Side-chain replacements in a minibinder against an SCP domain protein

The target was an SCP domain-containing protein from an amniote. Its site combined an exposed strand with surrounding loops and helices rich in aromatic residues. All structures and binding effects here were model predictions, and experiments might show otherwise.

Target sequence: MISRLFTCVLPLLHFCLSSGLYQPKTLPDIGDAEFIEECVRTHNGFRSGVNPPASNMLYMSWDPDLAKTARGWAKRCEFKHNIYLQEPGQAHPRFTSVGENLWTGSLSIFSVQDAITSWYKEVRNYTYTTNSCSRICGHYTQVVWAQSYKVGCAVHFCPIVSYFSGTNAAHFVCNYGPA

Starting minibinder, 71 residues: GILEVYSKDGIKFEVDFDELIVRIKYKGEEKVLNVSYLALTEREGYIYINFTDKETGNEYSLRVDENKRVV

Structure prediction before any mutation:
Amino acid sequence: MISRLFTCVLPLLHFCLSSGLYQPKTLPDIGDAEFIEECVRTHNGFRSGVNPPASNMLYMSWDPDLAKTARGWAKRCEFKHNIYLQEPGQAHPRFTSVGENLWTGSLSIFSVQDAITSWYKEVRNYTYTTNSCSRICGHYTQVVWAQSYKVGCAVHFCPIVSYFSGTNAAHFVCNYGPA
Amino acid sequence: GILEVYSKDGIKFEVDFDELIVRIKYKGEEKVLNVSYLALTEREGYIYINFTDKETGNEYSLRVDENKRVV
């Protein structure tokens, strides 16, 4: 008994720490104040820095209903846009037009700032990787849409996300009102 | 698993989200990028594979349609 415990203490401790590799990272919920602040601050940081500057850029603030919509969609672990955003009353009690951005990557590399930065840089990265960007590049446009004044985001741990060939993903969704 | 995407120029990208590797294959030649960042984003029916070359710090984004073709 005792020798078995001592013999296994280091392996059990190591095994318990290794078991954490298959459990979700402690990802924040939509009520987490630091998560909320980081989402809002990061969006407004990019919005204030657009070129050319937009004098009509509305300050973006948190919306708990958009965050609930984002959480509900994130929990499906599907890499596709929410099909209910265009149905009246489905995505938000007041907004009839709700925007969306998606990000999926390994849990080990997830941060709110990196995910939102990836959306903001879409137009610049698009320019580097293709011959044309005849459209505004929708992730960037949604982040900096001057008329969008509400955002709600959620992140969910997904062992598997459809269309994402990796495992143990952080699946991050932001919804915006109005779109 | 590995995501395979193809350009019309005959370039094949093998994207390994678990190992953080992008393999670029063209006419029998292969270049392997170790990436410090690798994630998917989506907009208007296009999938974007976003990655950062760990060695150079260069950032890339591949726009991919539903048929896994770079567009």
């Amino acid at each position: 008994m005792i020798s078995r415990l001592f013999t296994c203490v280091l392996p059990l401790l190591h095994f318990c720490l290794s078991s954490g590799l298959y459990q979700p990272k402690t990802l924040p919920d939509i009520g987490d104040a630091e998560f909320i602040e980081e989402c809002v601050r990061t969006h407004n940081g990019f919005r204030s820095g657009v070129n050319p500057p937009a004098s009509n850029m509305l300050y973006m603030s948190w919306d708990p209903d958009l965050a609930k919509t984002a959480r509900g969609w994130a929990k499906r672990c599907e890499f596709k846009h929410n099909i209910y955003l265009q149905e009246p009353g489905q995505a938000h009690p007041r907004f009839t037009s709700v925007g969306e951005n998606l990000w999926t990557g390994s849990l080990s590399i997830f941060s709110v700032q990196d995910a939102i930065t990836s959306w903001y840089k879409e137009v610049r990265n698009y320019t580097y990787t293709t011959n044309s960007c005849s459209r505004i590049c929708g992730h960037y446009t949604q982040v900096v849409w001057a008329q969008s004044y509400k955002v709600g985001c959620a992140v969910h741990f997904c062992p598997i996300v459809s269309y994402f060939s990796g495992t143990n993903a952080a699946h991050f969704v932001c919804n915006y009102g109005p779109a | 698993g590995i995501l395979e995407v193809y350009s019309k120029d005959g370039i094949k990208f093998e994207v390994d989200f678990d190992e953080l590797i992008v393999r670029i294959k063209y006419k029998g030649e292969e270049k392997v990028l170790n990436v410090s960042y690798l994630a998917l984003t989506e907009r208007e029916g296009y999938i974007y594979i976003n990655f950062t070359d760990k060695e150079t710090g260069n950032e890339y984004s591949l726009r991919v349609d539903e048929n896994k073709r770079v567009v």

Initially, the binder's fifth strand, including Tyr37 to Arg43, lay across the target's Phe79, His81, Trp103 and Thr104, while its N-terminus and Phe17 met the target loop around Phe164. A script chose each replacement in the binder and applied it to the current lead, the best design so far.

The first step changed tyrosine 37 and tyrosine 48 to arginine, and the predicted outcome was a large loss of engagement. Tyr37 had hydrogen-bonded to the target's Trp103 and packed against it and Ile109, while Tyr48 had touched the target's His139. No reliable pose remained, perhaps because flexible, charged chains were poor substitutes for rings.

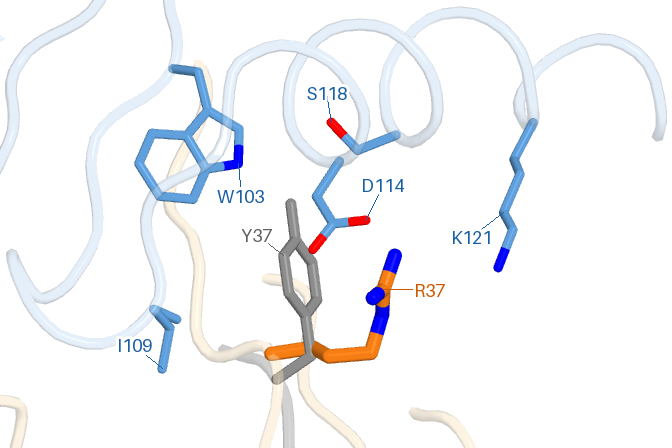
Tyrosine 37 to arginine near the target's Trp103 and Ile109, with the old side chain gray, the new one orange and target residues blue. Dashes in these pictures mark polar contacts in a single prediction; the text follows the consensus of the predictions, so the two can differ.

The next step was valine 15 to methionine, and predicted binding went up. Neither side chain, on the second strand, held a steady target contact, but the binder's Leu3, Leu40 and Lys68 now packed against the target's Tyr163. The benefit was presumably indirect. This became the current lead.

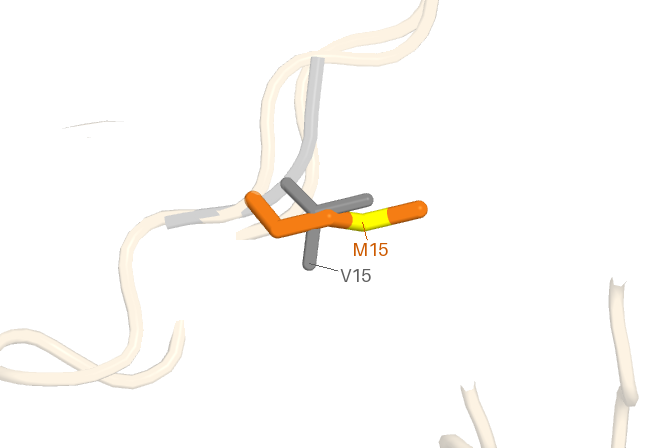
Valine 15 to methionine, with no target residue close enough to draw.

Changing arginine 43 to phenylalanine and leucine 62 to tyrosine yielded a binder predicted to grip less firmly. Arg43 had rested against the target's Cys137, Gly138 and His139, of which phenylalanine kept only His139. Position 62 made no steady contact either way. The pose shifted, and although binder Phe17 gained contacts, the N-terminus lost hydrogen bonds to the target's Ser165, a possible cause of the decline.

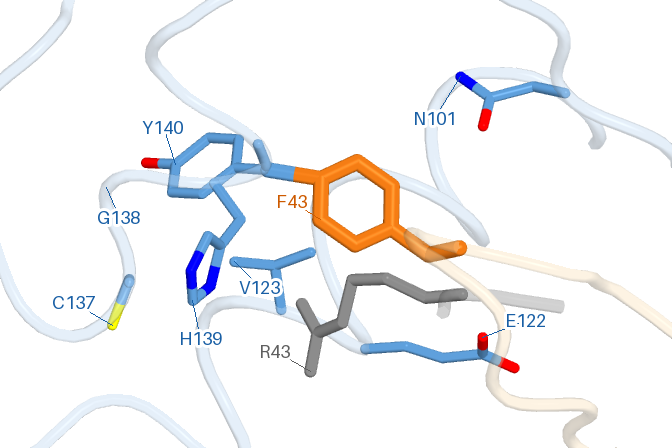
Arginine 43 to phenylalanine near the target's Cys137, Gly138 and His139.

For arginine 63 to glutamine with valine 70 to threonine, the expectation was weakened binding. Neither original residue had steadily touched the target, and Gln63, on the seventh strand, only grazed its Thr130 and Cys133. Binder Arg69 took over from Lys68 against the target's Tyr163. These small changes did not explain the loss.

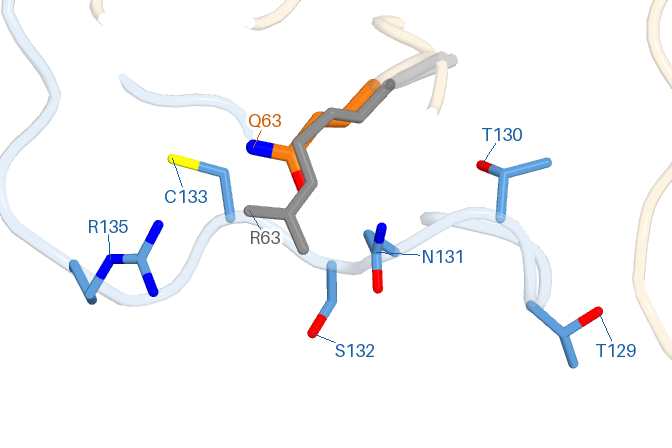
Arginine 63 to glutamine near the target's Thr130 and Cys133.

Much weaker binding was computed for leucine 38 to methionine with glutamate 42 to histidine. Leu38 had merely brushed the target's Gly105 and Ile109, whereas Glu42 had packed against its Phe79 and His81 and hydrogen-bonded to His81. A rigid ring may have fitted there badly, but the variant had no dependable pose and neither replacement was tested alone.

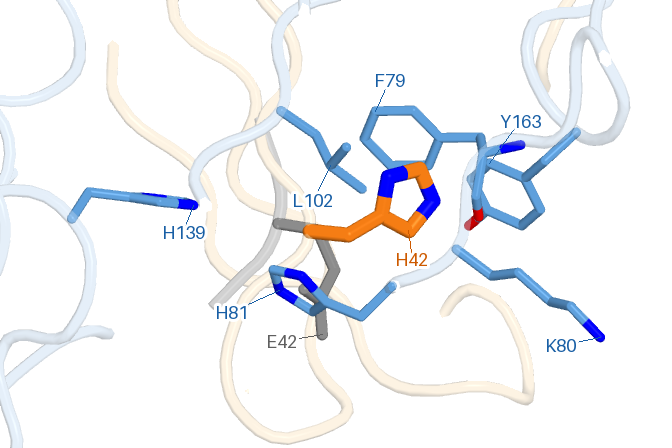
Glutamate 42 to histidine, laid onto the earlier pose, near the target's Phe79 and His81.

The variant with alanine 39 to proline and arginine 43 to tyrosine showed a large predicted affinity loss. Ala39 had sat against the target's Trp103 and Arg43 beside its His139, and the model could no longer place the binder with confidence. Proline lacks a backbone NH and tends to distort strands, making it a plausible culprit.

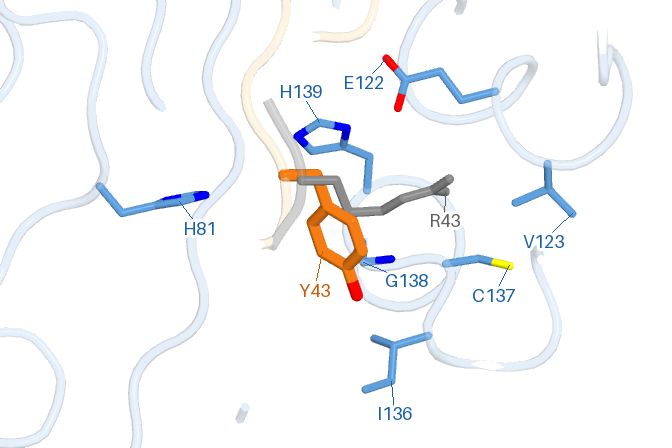
Arginine 43 to tyrosine, laid onto the earlier pose, near the target's Gly138 and His139.

The modelled outcome of leucine 3 to tyrosine was a loss. On the first strand, the new residue kept the backbone hydrogen bond to the target's Ser165 but packed against that serine instead of Tyr163. Binder Leu40 also lost Tyr163, suggesting that the larger ring disturbed a small hydrophobic cluster.

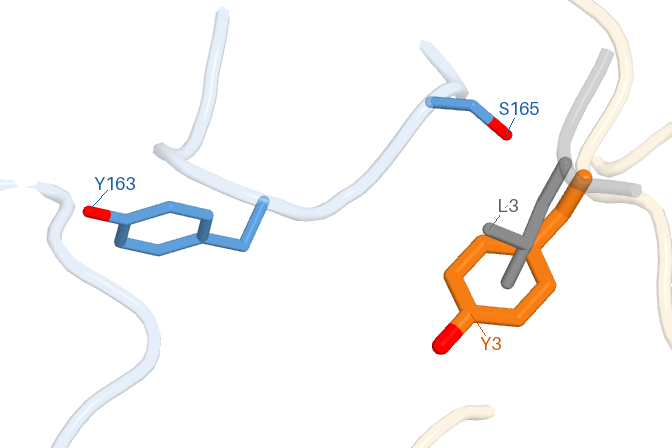
Leucine 3 to tyrosine near the target's Tyr163 and Ser165.

With leucine 38 to arginine and arginine 63 to histidine, predicted binding went sharply down. Leu38 had only skimmed the target and Arg63 had no steady partner, so lost contacts hardly explained why the pose became uncertain. A charge near the target's Ile109 may have been unwelcome.

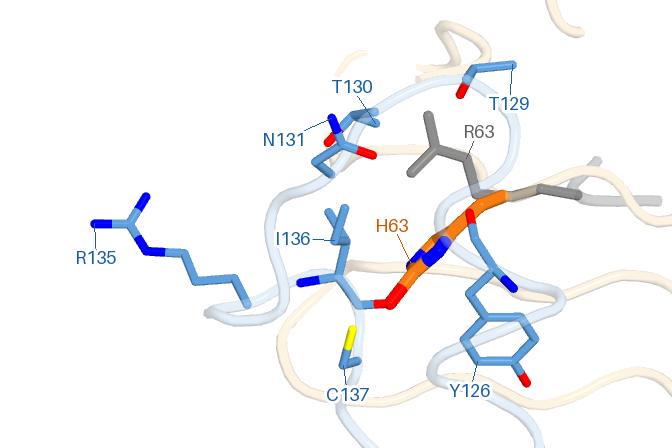
Arginine 63 to histidine near the target's Thr130 and Arg135.

Changing phenylalanine 17 to lysine and glutamate 42 to asparagine gave a far looser predicted grip, with no trustworthy pose. Phe17, in a loop, had packed against the target's Phe164, and Glu42 against its Phe79 and His81. Lysine offered no ring and asparagine less reach, so either could have been responsible.

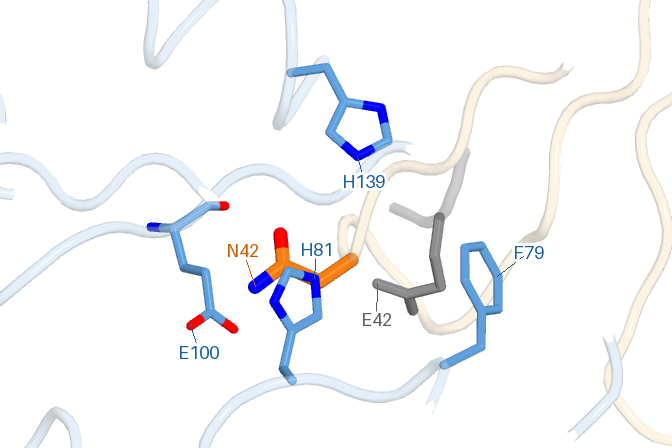
Glutamate 42 to asparagine, laid onto the earlier pose, near the target's Phe79 and His81.

Isoleucine 47 to valine with tyrosine 48 to aspartate was expected to weaken binding. On the sixth strand, Ile47 had bridged the target's Phe79 and Tyr163, while Tyr48 by now had no steady contact. The pose was uncertain, but valine may have been too short for both rings, and aspartate generally suits strands poorly.

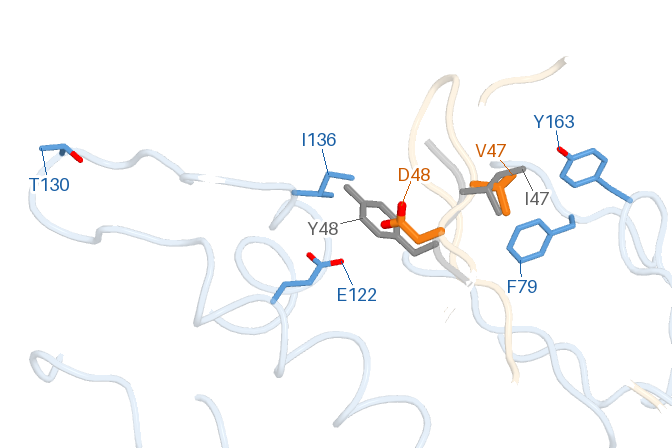
Isoleucine 47 to valine and tyrosine 48 to aspartate, with the target's Phe79 and Tyr163.

For leucine 3 to alanine with glutamate 59 to asparagine, the computation gave much weaker binding and no settled pose. Alanine removed most of the side chain that had met the target's Tyr163, and asparagine removed the charge behind a salt bridge to its Lys121. Their effects could not be separated.

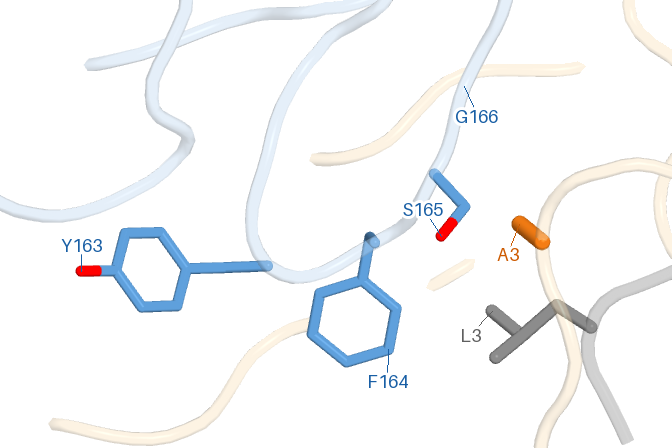
Leucine 3 to alanine near the target's Tyr163 and Ser165.

The step changing phenylalanine 13 and arginine 63 to leucine brought a predicted affinity gain. Neither position touched the target steadily before or after, so the effect was probably indirect. Binder Glu42 gained a backbone hydrogen bond to the target's Leu102, though it now sat near the like-charged Glu100. Binder Asp65 gained a hydrogen bond to the target's Tyr163, and Leu3 lost its own to Ser165. Both replacements entered the current lead.

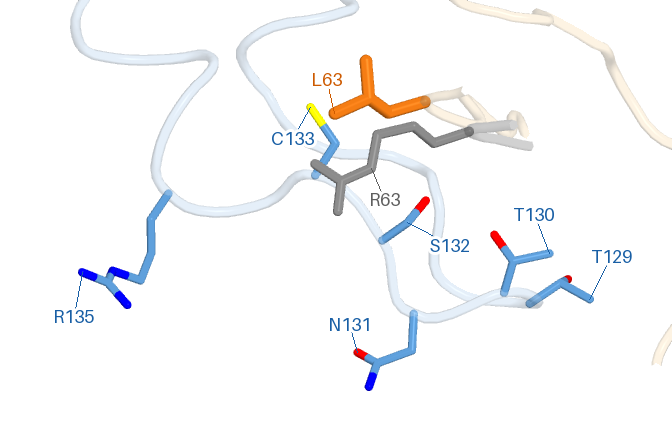
Arginine 63 to leucine near the target's Thr130 and Cys133.

The predicted outcome of valine 71 to glutamate was a large loss, with no reliable pose. This C-terminal residue had made no steady target contact, so the contacts offered no explanation.

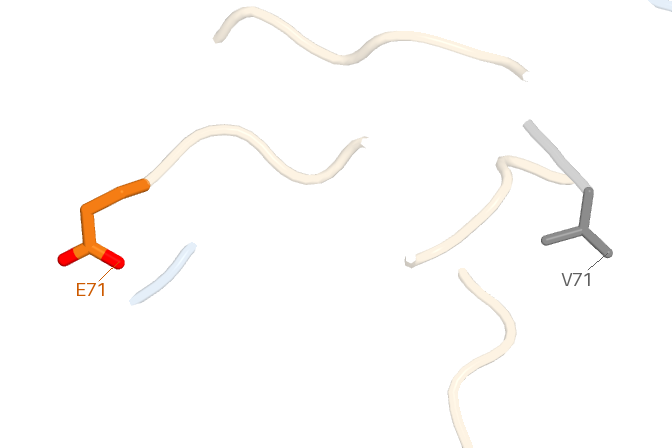
Valine 71 to glutamate, laid onto the earlier pose, with no target residue close enough to draw.

With glutamate 42 to methionine and valine 71 to glutamate together, predicted binding went sharply up. Met42 gave up the hydrogen bond to the target's His81, but kept the packing against Phe79, His81 and Leu102, added Lys80 and retained the backbone bond to Leu102. It also removed the negative charge beside the target's Glu100. The pose shifted, and binder Leu3 regained its bond to the target's Ser165. Since Glu71 alone had fared badly and still made no steady contact, the gain pointed to methionine, probably because it was long, flexible and uncharged. Both were carried forward.

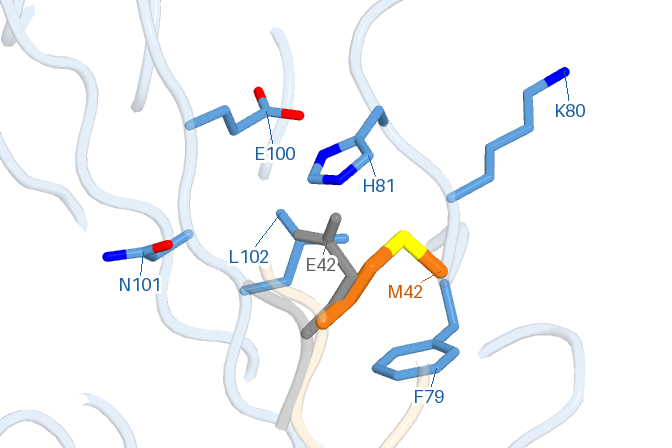
Glutamate 42 to methionine among the target's Phe79, Lys80, His81, Glu100 and Leu102.

Leucine 3 to asparagine yielded a binder predicted to hold far less firmly, without a dependable pose. Leu3 had packed against the target's Tyr163. Asparagine is similar in size but polar, so together with the tyrosine and alanine variants this suggested a need for a medium-sized aliphatic side chain.

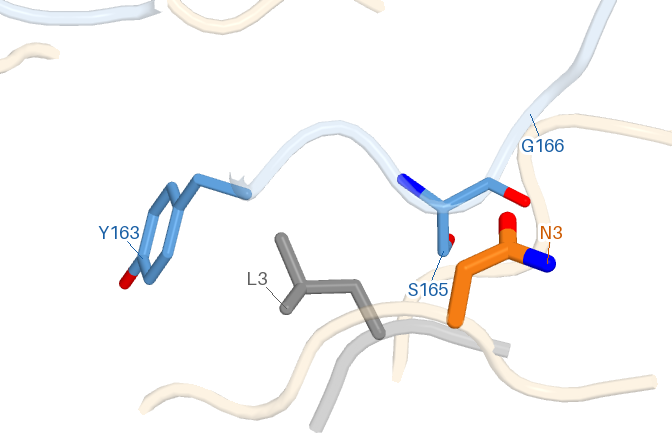
Leucine 3 to asparagine, laid onto the earlier pose, near the target's Tyr163 and Ser165.

Arginine 43 to tyrosine, now alone, was expected to leave binding about unchanged. Arg43 had been touching the target's Asn101 and hydrogen-bonding to its Trp119 backbone; tyrosine instead packed against Gly138, His139 and Gln142. The exchange looked even, and the current lead kept arginine. This cast further suspicion on Pro39 in the earlier pairing, although the surrounding design had changed.

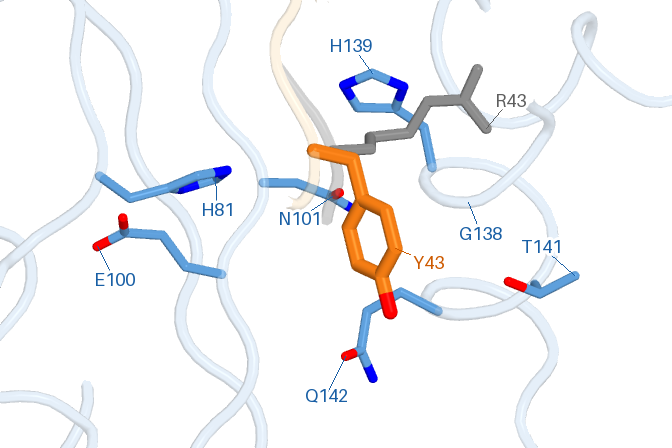
Arginine 43 to tyrosine near the target's Asn101, Gly138, His139 and Gln142.

Computed binding for phenylalanine 17 to asparagine with tyrosine 60 to phenylalanine was much weaker, and the pose was unresolved. Phe17 had lain against the target's Phe164, and Tyr60 against its Tyr126 and Tyr128. Position 60 kept its ring, so position 17 seemed the likelier cause, though it was never changed alone.

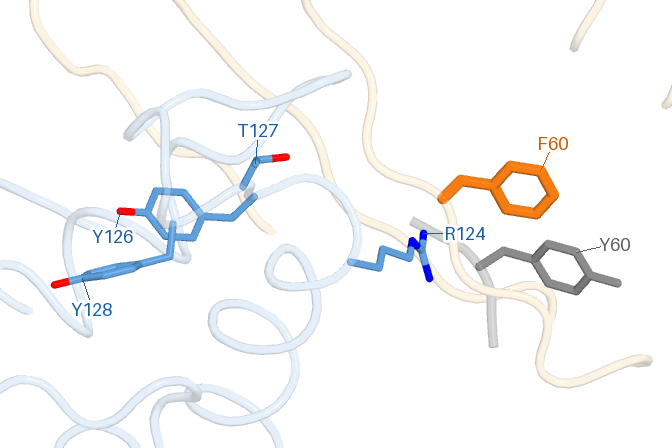
Tyrosine 60 to phenylalanine near the target's Tyr126 and Tyr128.

The best design overall carried Leu13, Met15, Met42, Leu63 and Glu71. It had a confidently modelled interface and was predicted to bind far better than the start.

Final sequence: GILEVYSKDGIKLEMDFDELIVRIKYKGEEKVLNVSYLALTMREGYIYINFTDKETGNEYSLLVDENKRVE

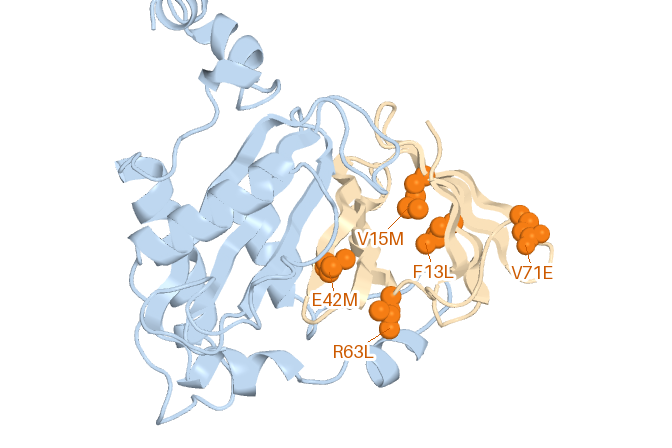
The final complex, with the target pale blue, the binder pale orange and the changed side chains as orange spheres.

Overall, the predictions favored a binder strand hydrogen-bonded through the backbone of positions 40 and 42 to the target's Thr104 and Leu102, with hydrophobic side chains covering nearby rings. The clearest preferences were methionine at binder position 42, against the target's Phe79 and His81, and leucine at position 3, against its Tyr163. Binder Leu40 and Ile47 bridged the target's Phe79 and Tyr163, while Tyr37, Ala39 and Thr41 covered its Trp103. Binder Phe17 met the target's Phe164, and Tyr60 its Tyr126 and Tyr128. Position 43 accepted arginine or tyrosine.

The predictions argued against a negative charge beside the target's Glu100 and against bulky or polar residues at binder position 3. Less certainly, since these came from paired replacements, they disfavored proline in the contact strand, shortening Ile47 and losing the rings at positions 17 and 37. Positions without target contacts also moved predicted binding in both directions, so none could be assumed free to change.